The target is DNA polymerase V from Enterobacteriaceae, possibly a single domain of it.

Target sequence: MPRKSEVGAAFRAAIELNPKGYKCLRTTDFVRELRARNWPFNNSDANAWIRRYQPDFVDKTEGEGDNRYWILRNMGRVH

Starting nanobody, numbered sequentially like the target: QVQLQESGGGLVQAGGSLRLSCAASGRTSSLAVMGWFRQAPGKEREFVATVSLLFSARVYADFVKGRFTLSRDNAKNMVYLQMNSLKPEDTAVYYCGASVEFRGPHSPENYDYWGQGTQVTVSS

A model of the two together, with the target as the first chain:
């Protein structure tokens, strides 16, 4: 049985590696995983959750809109 | 320590409407979710609907089919269940539940706090 928190599980399931090997995700992928777990967040809710509970992920989106591109920052590494 | 208090139950004819209220008091800042379950005599507690307190997400059981609507008033720590087009099979004790985490919304064991329930009776 997965951990009781379904939102955290959905977030972890949405993480991918980008071509440079960094952990990343798109807001819409997180929303899709949440819906599969019976939590129908919209993009705004999903982004607010990431900002509140995943502060090591930074918004690296180029452009506007609520489908954000989130990347796990490398503490102490030069990019 | 969170206390939940339901109100608004009663007797109504089929096709009628009721609005249930659930007031949360105590350490409510830790709550993530509040929702409604119901239990008819001889049956297990059944999921009705739940809402995120920090976000906008709401989940309804399939049998609701748009007849019930959740709303909330965060300033008052209140959640409401507007029940329309009531049917005799909606007769049950309705319980307010709350959770500190976003667990699977459908199972009553995933809720940390419960009210004492309010009776809804729908006559044919």
């Amino acid at each position: 049985m997965p951990r009781k928190s379904e939102v955290g599980a959905a977030f972890r399931a949405a993480i991918e590696l980008n071509p440079k090997g960094y952990k990343c995700l798109r807001t819409t992928d997180f929303v899709r995983e949440l819906r599969a777990r019976n939590w129908p967040f919209n993009n705004s809710d999903a982004n607010a959750w990431i900002r509140r509970y995943q502060p090591d992920f930074v918004d690296k989106t180029e452009g506007e809109g609520d489908n954000r591109y989130w990347i796990l920052r490398n503490m102490g590494r030069v990019h | 320590q969170v206390q939940l208090q339901e109100s608004g139950g009663g007797l109504v004819q089929a096709g009628g409407s009721l609005r249930l209220s659930c007031a949360a008091s105590g350490r409510t800042s830790s709550l993530a979710v509040m929702g409604w379950f119901r239990q008819a005599p001889g049956k297990e507690r059944e999921f009705v609907a739940t809402v995120s307190l920090l976000f906008s997400a709401r989940v309804y059981a399939d049998f609701v089919k748009g007849r019930f609507t959740l709303s909330r008033d965060n300033a008052k720590n209140m959640v409401y269940l507007q029940m329309n087009s009531l049917k005799p099979e909606d007769t049950a004790v309705y319980y307010c539940g709350a959770s500190v985490e976003f667990r699977g919304p459908h199972s009553p064991e995933n809720y940390d706090y419960w009210g004492q329930g309010t009776q809804v009776t729908v006559s044919s």

All structures and changes in binding described here are a computer model's predictions, not experimental observations.

## Mutant 1

What does V33M+R103M, in the binder's CDR1 and CDR3 loops, do to the starting sequence?

The pair is expected to hurt. In the parent sequence, V33 rests against the target's W39, and R103 hydrogen-bonds to that tryptophan through its backbone. The mutant cannot be placed reliably on the target. A longer side chain at 33 might crowd W39, but neither methionine is tested alone.

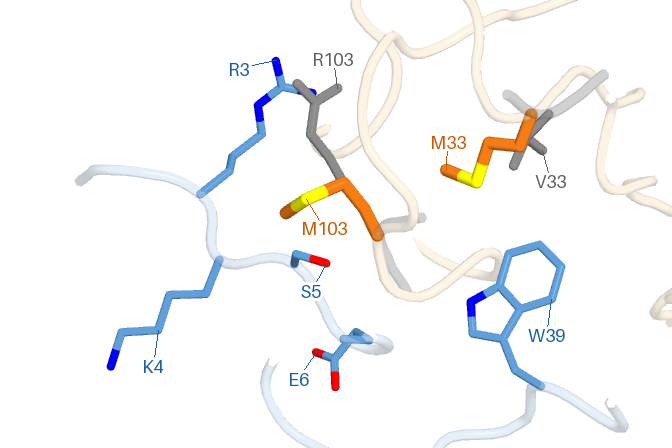
V33M+R103M near target R3, E6 and W39, with old side chains gray, new ones orange and target residues blue. Each close-up shows one of several predicted models, with close polar atoms joined by dashes; some don't hold up in repeat predictions, and the text doesn't count them.

## Mutant 2

How does A57W+F102Q+H106T compare with the parent sequence?

It comes out far behind in the prediction, with no dependable binding position. Binder F102 normally lies against target V7, W39 and F41, a hydrophobic patch that polar glutamine would probably suit poorly. Tryptophan also adds bulk where A57, in CDR2, meets target P40 and F41, while threonine replaces the histidine touching target N38.

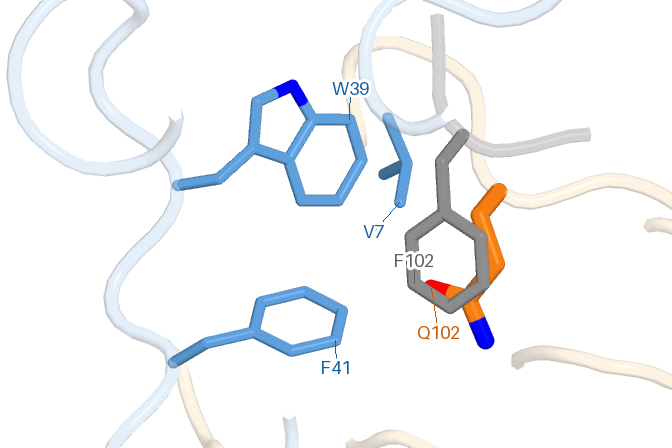
F102Q beside target V7, W39 and F41.

## Mutant 3

What follows from S52G+R103L+Y111G?

These substitutions are expected to hurt badly. Binder S52 only grazes target W39, Y111 makes no lasting contact, and R103 bonds through its backbone, so the old contacts explain little. The model finds no convincing arrangement, perhaps because the glycines loosen the binding loops.

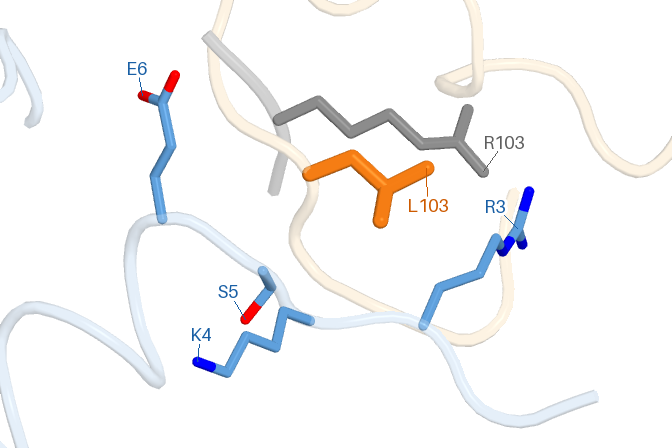
R103L beside target R3, K4, S5 and E6.

## Mutant 4

Where does F102M+R103P, in CDR3, stand?

The prediction puts it behind. Binder M102 keeps the backbone bond to target E6 and the packing on V7, W39 and F41, and P103 still bonds to W39. However, binder A57 loses touch with target P40. Flexible methionine may fill the patch less well than a flat ring, or proline may strain the loop.

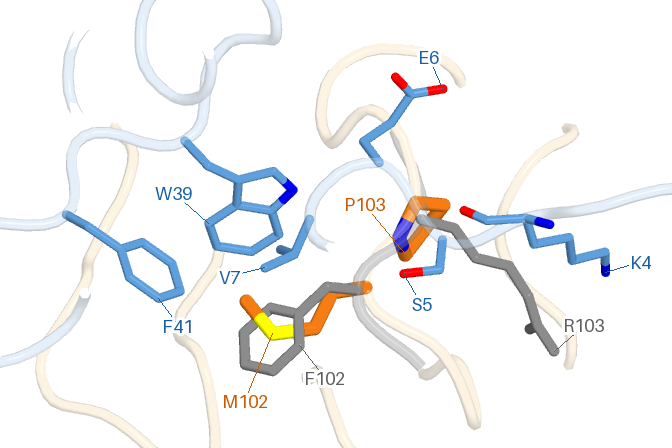
F102M+R103P with target E6, V7, W39 and F41.

## Mutant 5

What is the effect of R58I+V59T+F102S?

This mutant falls far behind in the prediction, and its placement is uncertain. Binder R58 only brushes target P40, but V59 packs against W39 and P40, and F102 covers the hydrophobic patch. Threonine and serine put hydroxyls into both nonpolar contacts, a plausible cause of the decline.

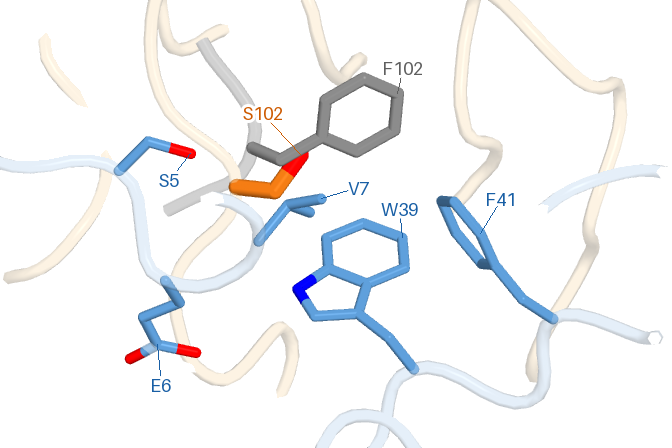
F102S facing target V7, W39 and F41.

## Mutant 6

How does the binder fare with S99D+F102Y?

The pair is expected to help, and this mutant becomes the parent sequence. Binder Y102 preserves the ring's contacts with target V7, W39 and F41 and the backbone bond to E6. Where S99 had no stable contact, D99 just reaches target R3. Opposite charges may contribute, though the two substitutions cannot be credited separately.

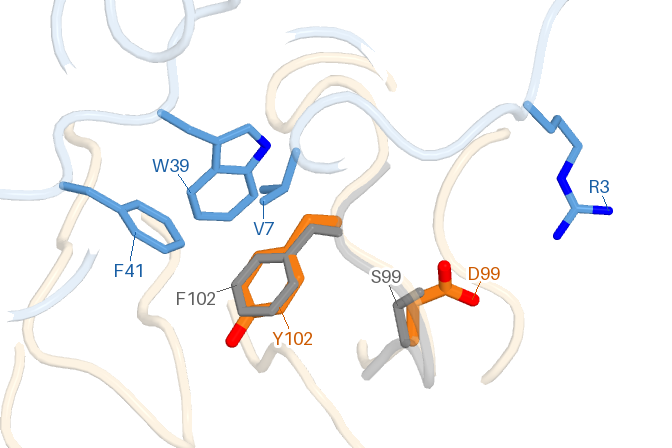
S99D+F102Y with target R3, V7, W39 and F41.

## Mutant 7

What happens with F55T+S56D+Y102F?

It is expected to hurt greatly, and no trustworthy complex emerges. Phenylalanine at binder position 102 already worked in the starting complex, so suspicion falls on CDR2. Threonine removes the F55 ring that lies against target F41, D45, A48 and W49. Aspartate brings a negative charge to where S56 hydrogen-bonds with the acidic target residue D45.

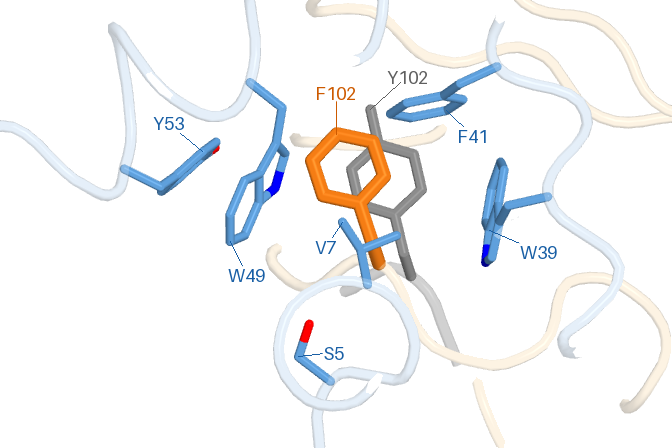
Y102F among target V7, W39, F41, W49 and Y53.

## Mutant 8

What does S56R+D112F do?

The mutant lands far behind in the prediction, without a well-defined position on the target. Arginine could in principle pair with target D45, but may be too long for the place binder S56 occupies. Meanwhile, phenylalanine removes the salt bridge that binder D112, in CDR3, makes with target R3 in the current parent sequence.

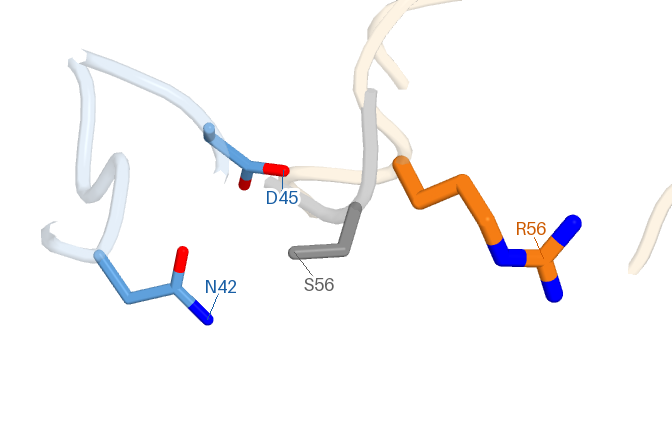
S56R near target N42 and D45.

## Mutant 9

How does R103F+D112G compare?

It comes out behind in the prediction. In the parent sequence, binder R103 lies along target R3 despite their like charges, hydrogen-bonding to R3's backbone as well as to W39, while D112 pairs with R3. Neither replacement keeps a steady contact, and the binder shifts on the target. Losing these links together may be what lets it move.

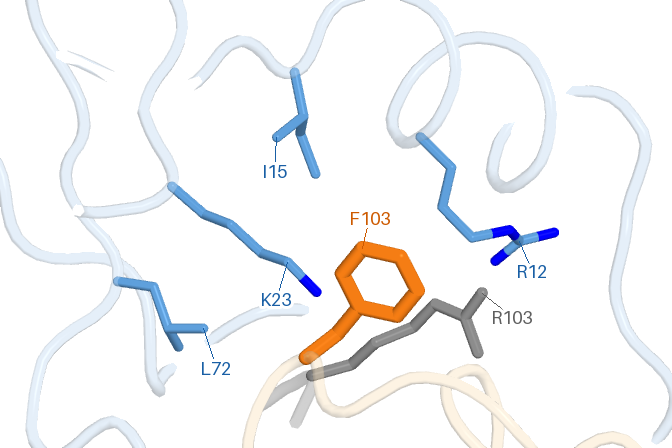
R103F near target R12, I15, K23 and L72, with the parent binder superposed on the mutant's position.

## Mutant 10

What comes of D99S+P105Y, in CDR3?

The combination is expected to hurt. Returning to serine gives up the binder's faint contact with target R3. Y105 touches target N38 and W39 as proline did, but binder T50 and V59 lose W39, and H106 loses N38. The larger, less rigid residue may be disturbing the fit around it.

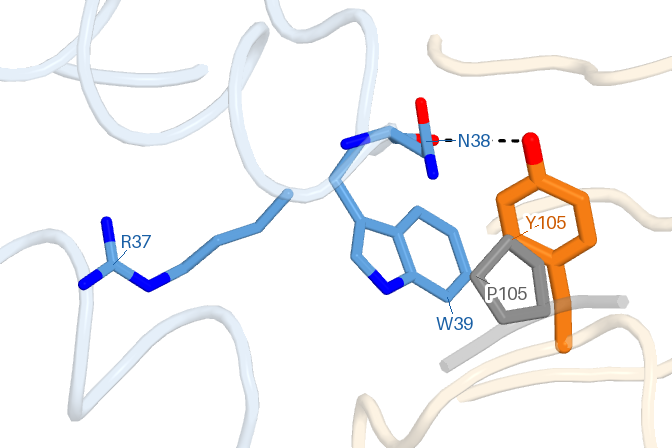
P105Y beside target R37, N38 and W39.

## Mutant 11

Where does V59A+R103T+D112W stand?

Far behind, according to the prediction, which offers no reliable docking. Alanine shortens the binder side chain resting on target W39 and P40. The other substitutions replace the arginine and aspartate that engage target R3. Weakening both regions at once could account for the result.

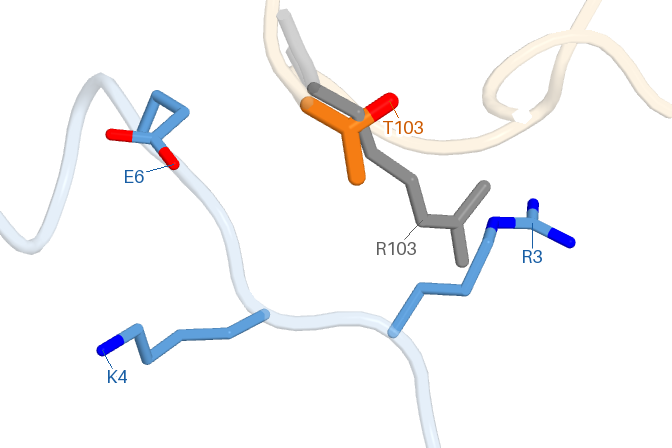
R103T near target R3, K4 and E6.

## Mutant 12

What is the effect of S56L+D112Y?

This pair is expected to hurt. Binder L56 keeps the backbone bond to target D45 and packs against it, but lacks serine's hydrogen-bonding hydroxyl. Y112 gives up the salt bridge to target R3. Binder F55 newly reaches target Y53, which apparently does not repay the lost polar interactions.

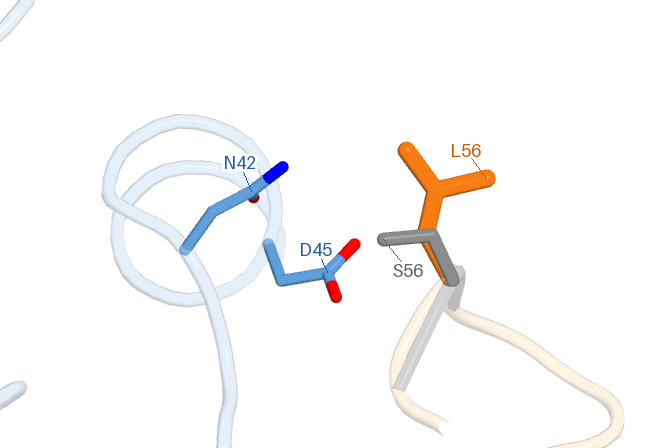
S56L beside target N42 and D45.

## Mutant 13

How does the CDR3 pair R103S+N110E fare?

It comes out behind in the prediction, for reasons the contacts leave unclear. Binder S103 still touches target R3 and bonds to W39, exchanging a hydrogen bond to R3's backbone for one to K4's. E110 turns a glancing contact into a salt bridge with R3, and binder F55 gains target Y53. Added contacts do not guarantee a better prediction.

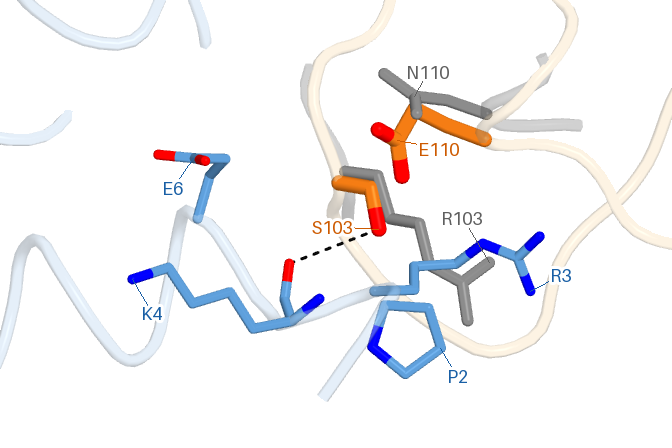
R103S+N110E with target P2, R3, K4 and E6.

## Mutant 14

What does A57P+G104K+E109S do?

Together they are expected to help, and all are carried into the new parent sequence. Binder P57 gives up alanine's backbone bond to target D45 but extends its packing from P40 and F41 to W39; its ring may also steady CDR2. K104 lies against the acidic target E6, which glycine hardly reached. S109 gains a backbone hydrogen bond to target R3. Any of these could contribute.

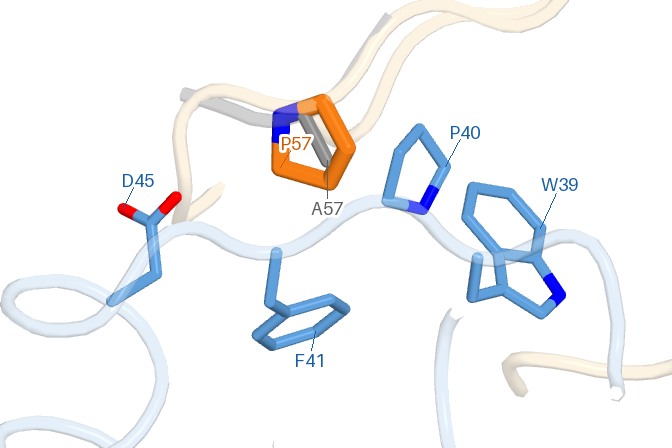
A57P with target W39, P40, F41 and D45.

## Mutant 15

What follows from R103G+H106M?

This mutant comes out ahead in the prediction and becomes the parent sequence. Binder G103 keeps the backbone bond to target W39 while shedding arginine's contacts with R3, including the close approach of like charges. M106 packs on target N38, which histidine no longer held, and binder K104 forms a salt bridge with target E6. These gains seem to outweigh binder T50 losing W39 and E101 losing its bond to target S5. Arginine at 103 is therefore dispensable in this setting.

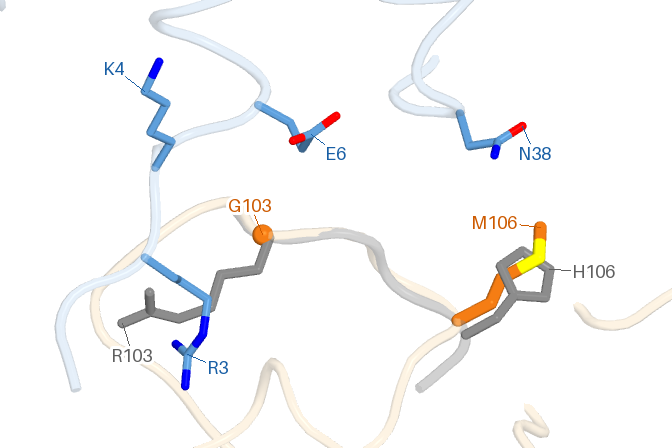
R103G+H106M with target R3, K4, E6 and N38.

## Mutant 16

How does A32I+L54D+D99Q compare?

The trio is expected to help and is kept in the parent sequence, though direct contacts hardly explain why. Binder position 32, in CDR1, stays clear of the target. D54, like leucine, only skims target R52 and Y53, although its charge may suit the arginine. Q99 gives up a salt bridge that D99 had developed with target R3, and just brushes W39. Binder E101 regains its hydrogen bond to target S5 and packs there, hinting at a loop adjustment.

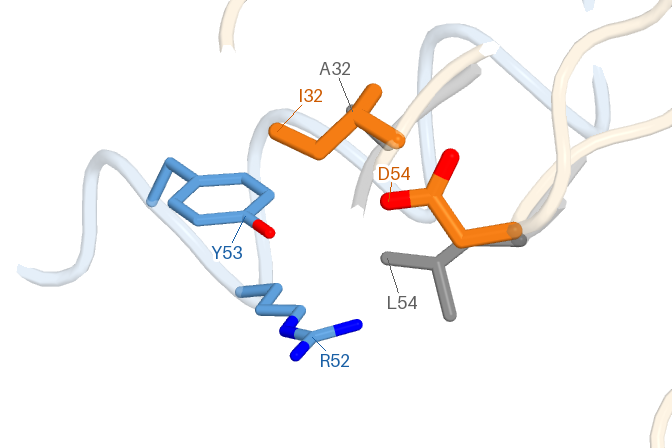
A32I+L54D with target R52 and Y53.

## Mutant 17

What happens with P57I+Y102W?

The prediction places it behind. Binder W102 keeps tyrosine's contacts, reaches target W49 and Y53, and hydrogen-bonds to Y53. I57 adds a contact with target D45, and binder S52 gains W39. Yet binder F55 loses target F41, and S56 loses its hydrogen bonds to D45. The bulkier residues may displace CDR2 from its anchors.

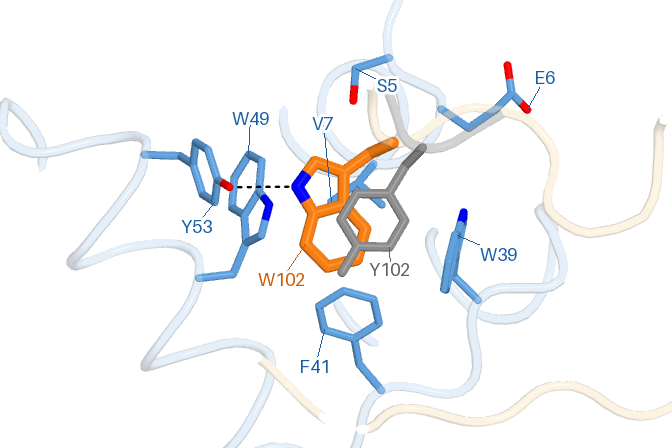
Y102W among target V7, W39, F41, W49 and Y53.

## Mutant 18

What is the effect of T50F+Y102N+P105N?

It is expected to hurt severely, leaving the model unsure where the binder sits. Asparagines replace the binder ring covering target V7, W39 and F41 and the proline resting on N38 and W39, probably sacrificing nonpolar packing. Phenylalanine adds bulk at CDR2 position 50, where threonine only grazes target W39.

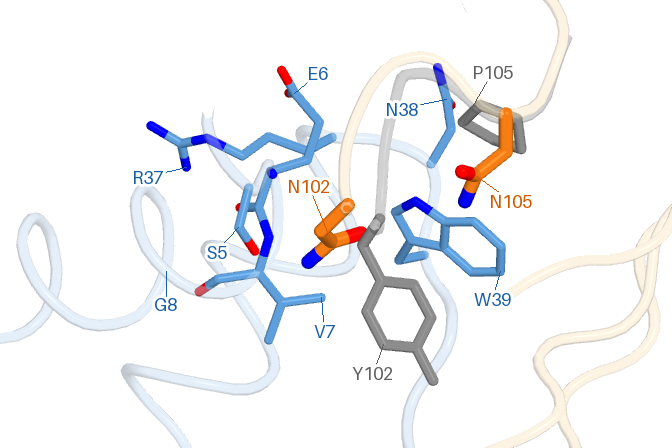
Y102N+P105N near target V7, N38 and W39, with the mutant superposed on the parent's position.

## What the predictions favor

The best design is mutant 16, which comes out far ahead of the starting nanobody in the prediction and has a confidently modelled interface. Relative to the start, it carries A32I+L54D+A57P+S99Q+F102Y+R103G+G104K+H106M+E109S.

Final sequence: QVQLQESGGGLVQAGGSLRLSCAASGRTSSLIVMGWFRQAPGKEREFVATVSLDFSPRVYADFVKGRFTLSRDNAKNMVYLQMNSLKPEDTAVYYCGAQVEYGKPMSPSNYDYWGQGTQVTVSS

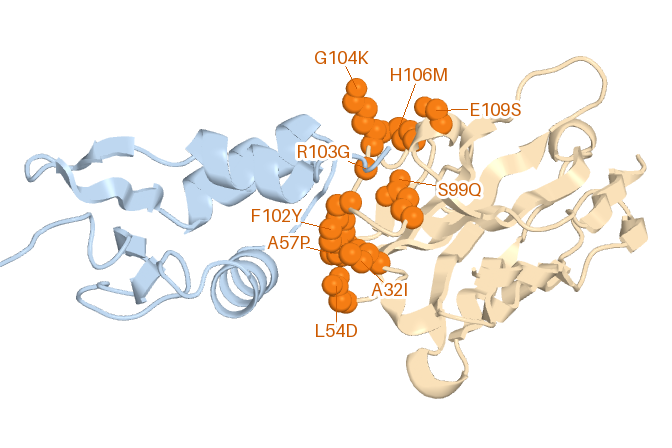
The final complex, with the target pale blue, the binder pale orange and side chains that differ from the start as orange spheres.

The predictions favor a binder that surrounds the target's W39, P40 and F41 with well-fitting nonpolar side chains. Binder V33, P57, V59 and P105 supply compact packing. Phenylalanine at 55 covers target F41, A48 and W49, while tyrosine or phenylalanine at 102 covers V7, W39 and F41.

Polar links frame this core. A small hydroxyl side chain at binder position 56 suits target D45, and the backbone at 102 and 103 bonds to target E6 and W39, with glycine sufficient at 103. At the rim, the best design places lysine at 104 beside target E6, methionine at 106 on N38, glutamate at 101 on S5 and asparagine at 110 on R3.

Every mutant changes several positions, so the cautions are inferences. The predictions discourage small polar residues at binder positions 55, 59 and 102, large ones at 57 and 105, and replacing S56 or D112. They also give no reason to pursue extra contacts or salt bridges at the expense of the fit around target W39 and D45.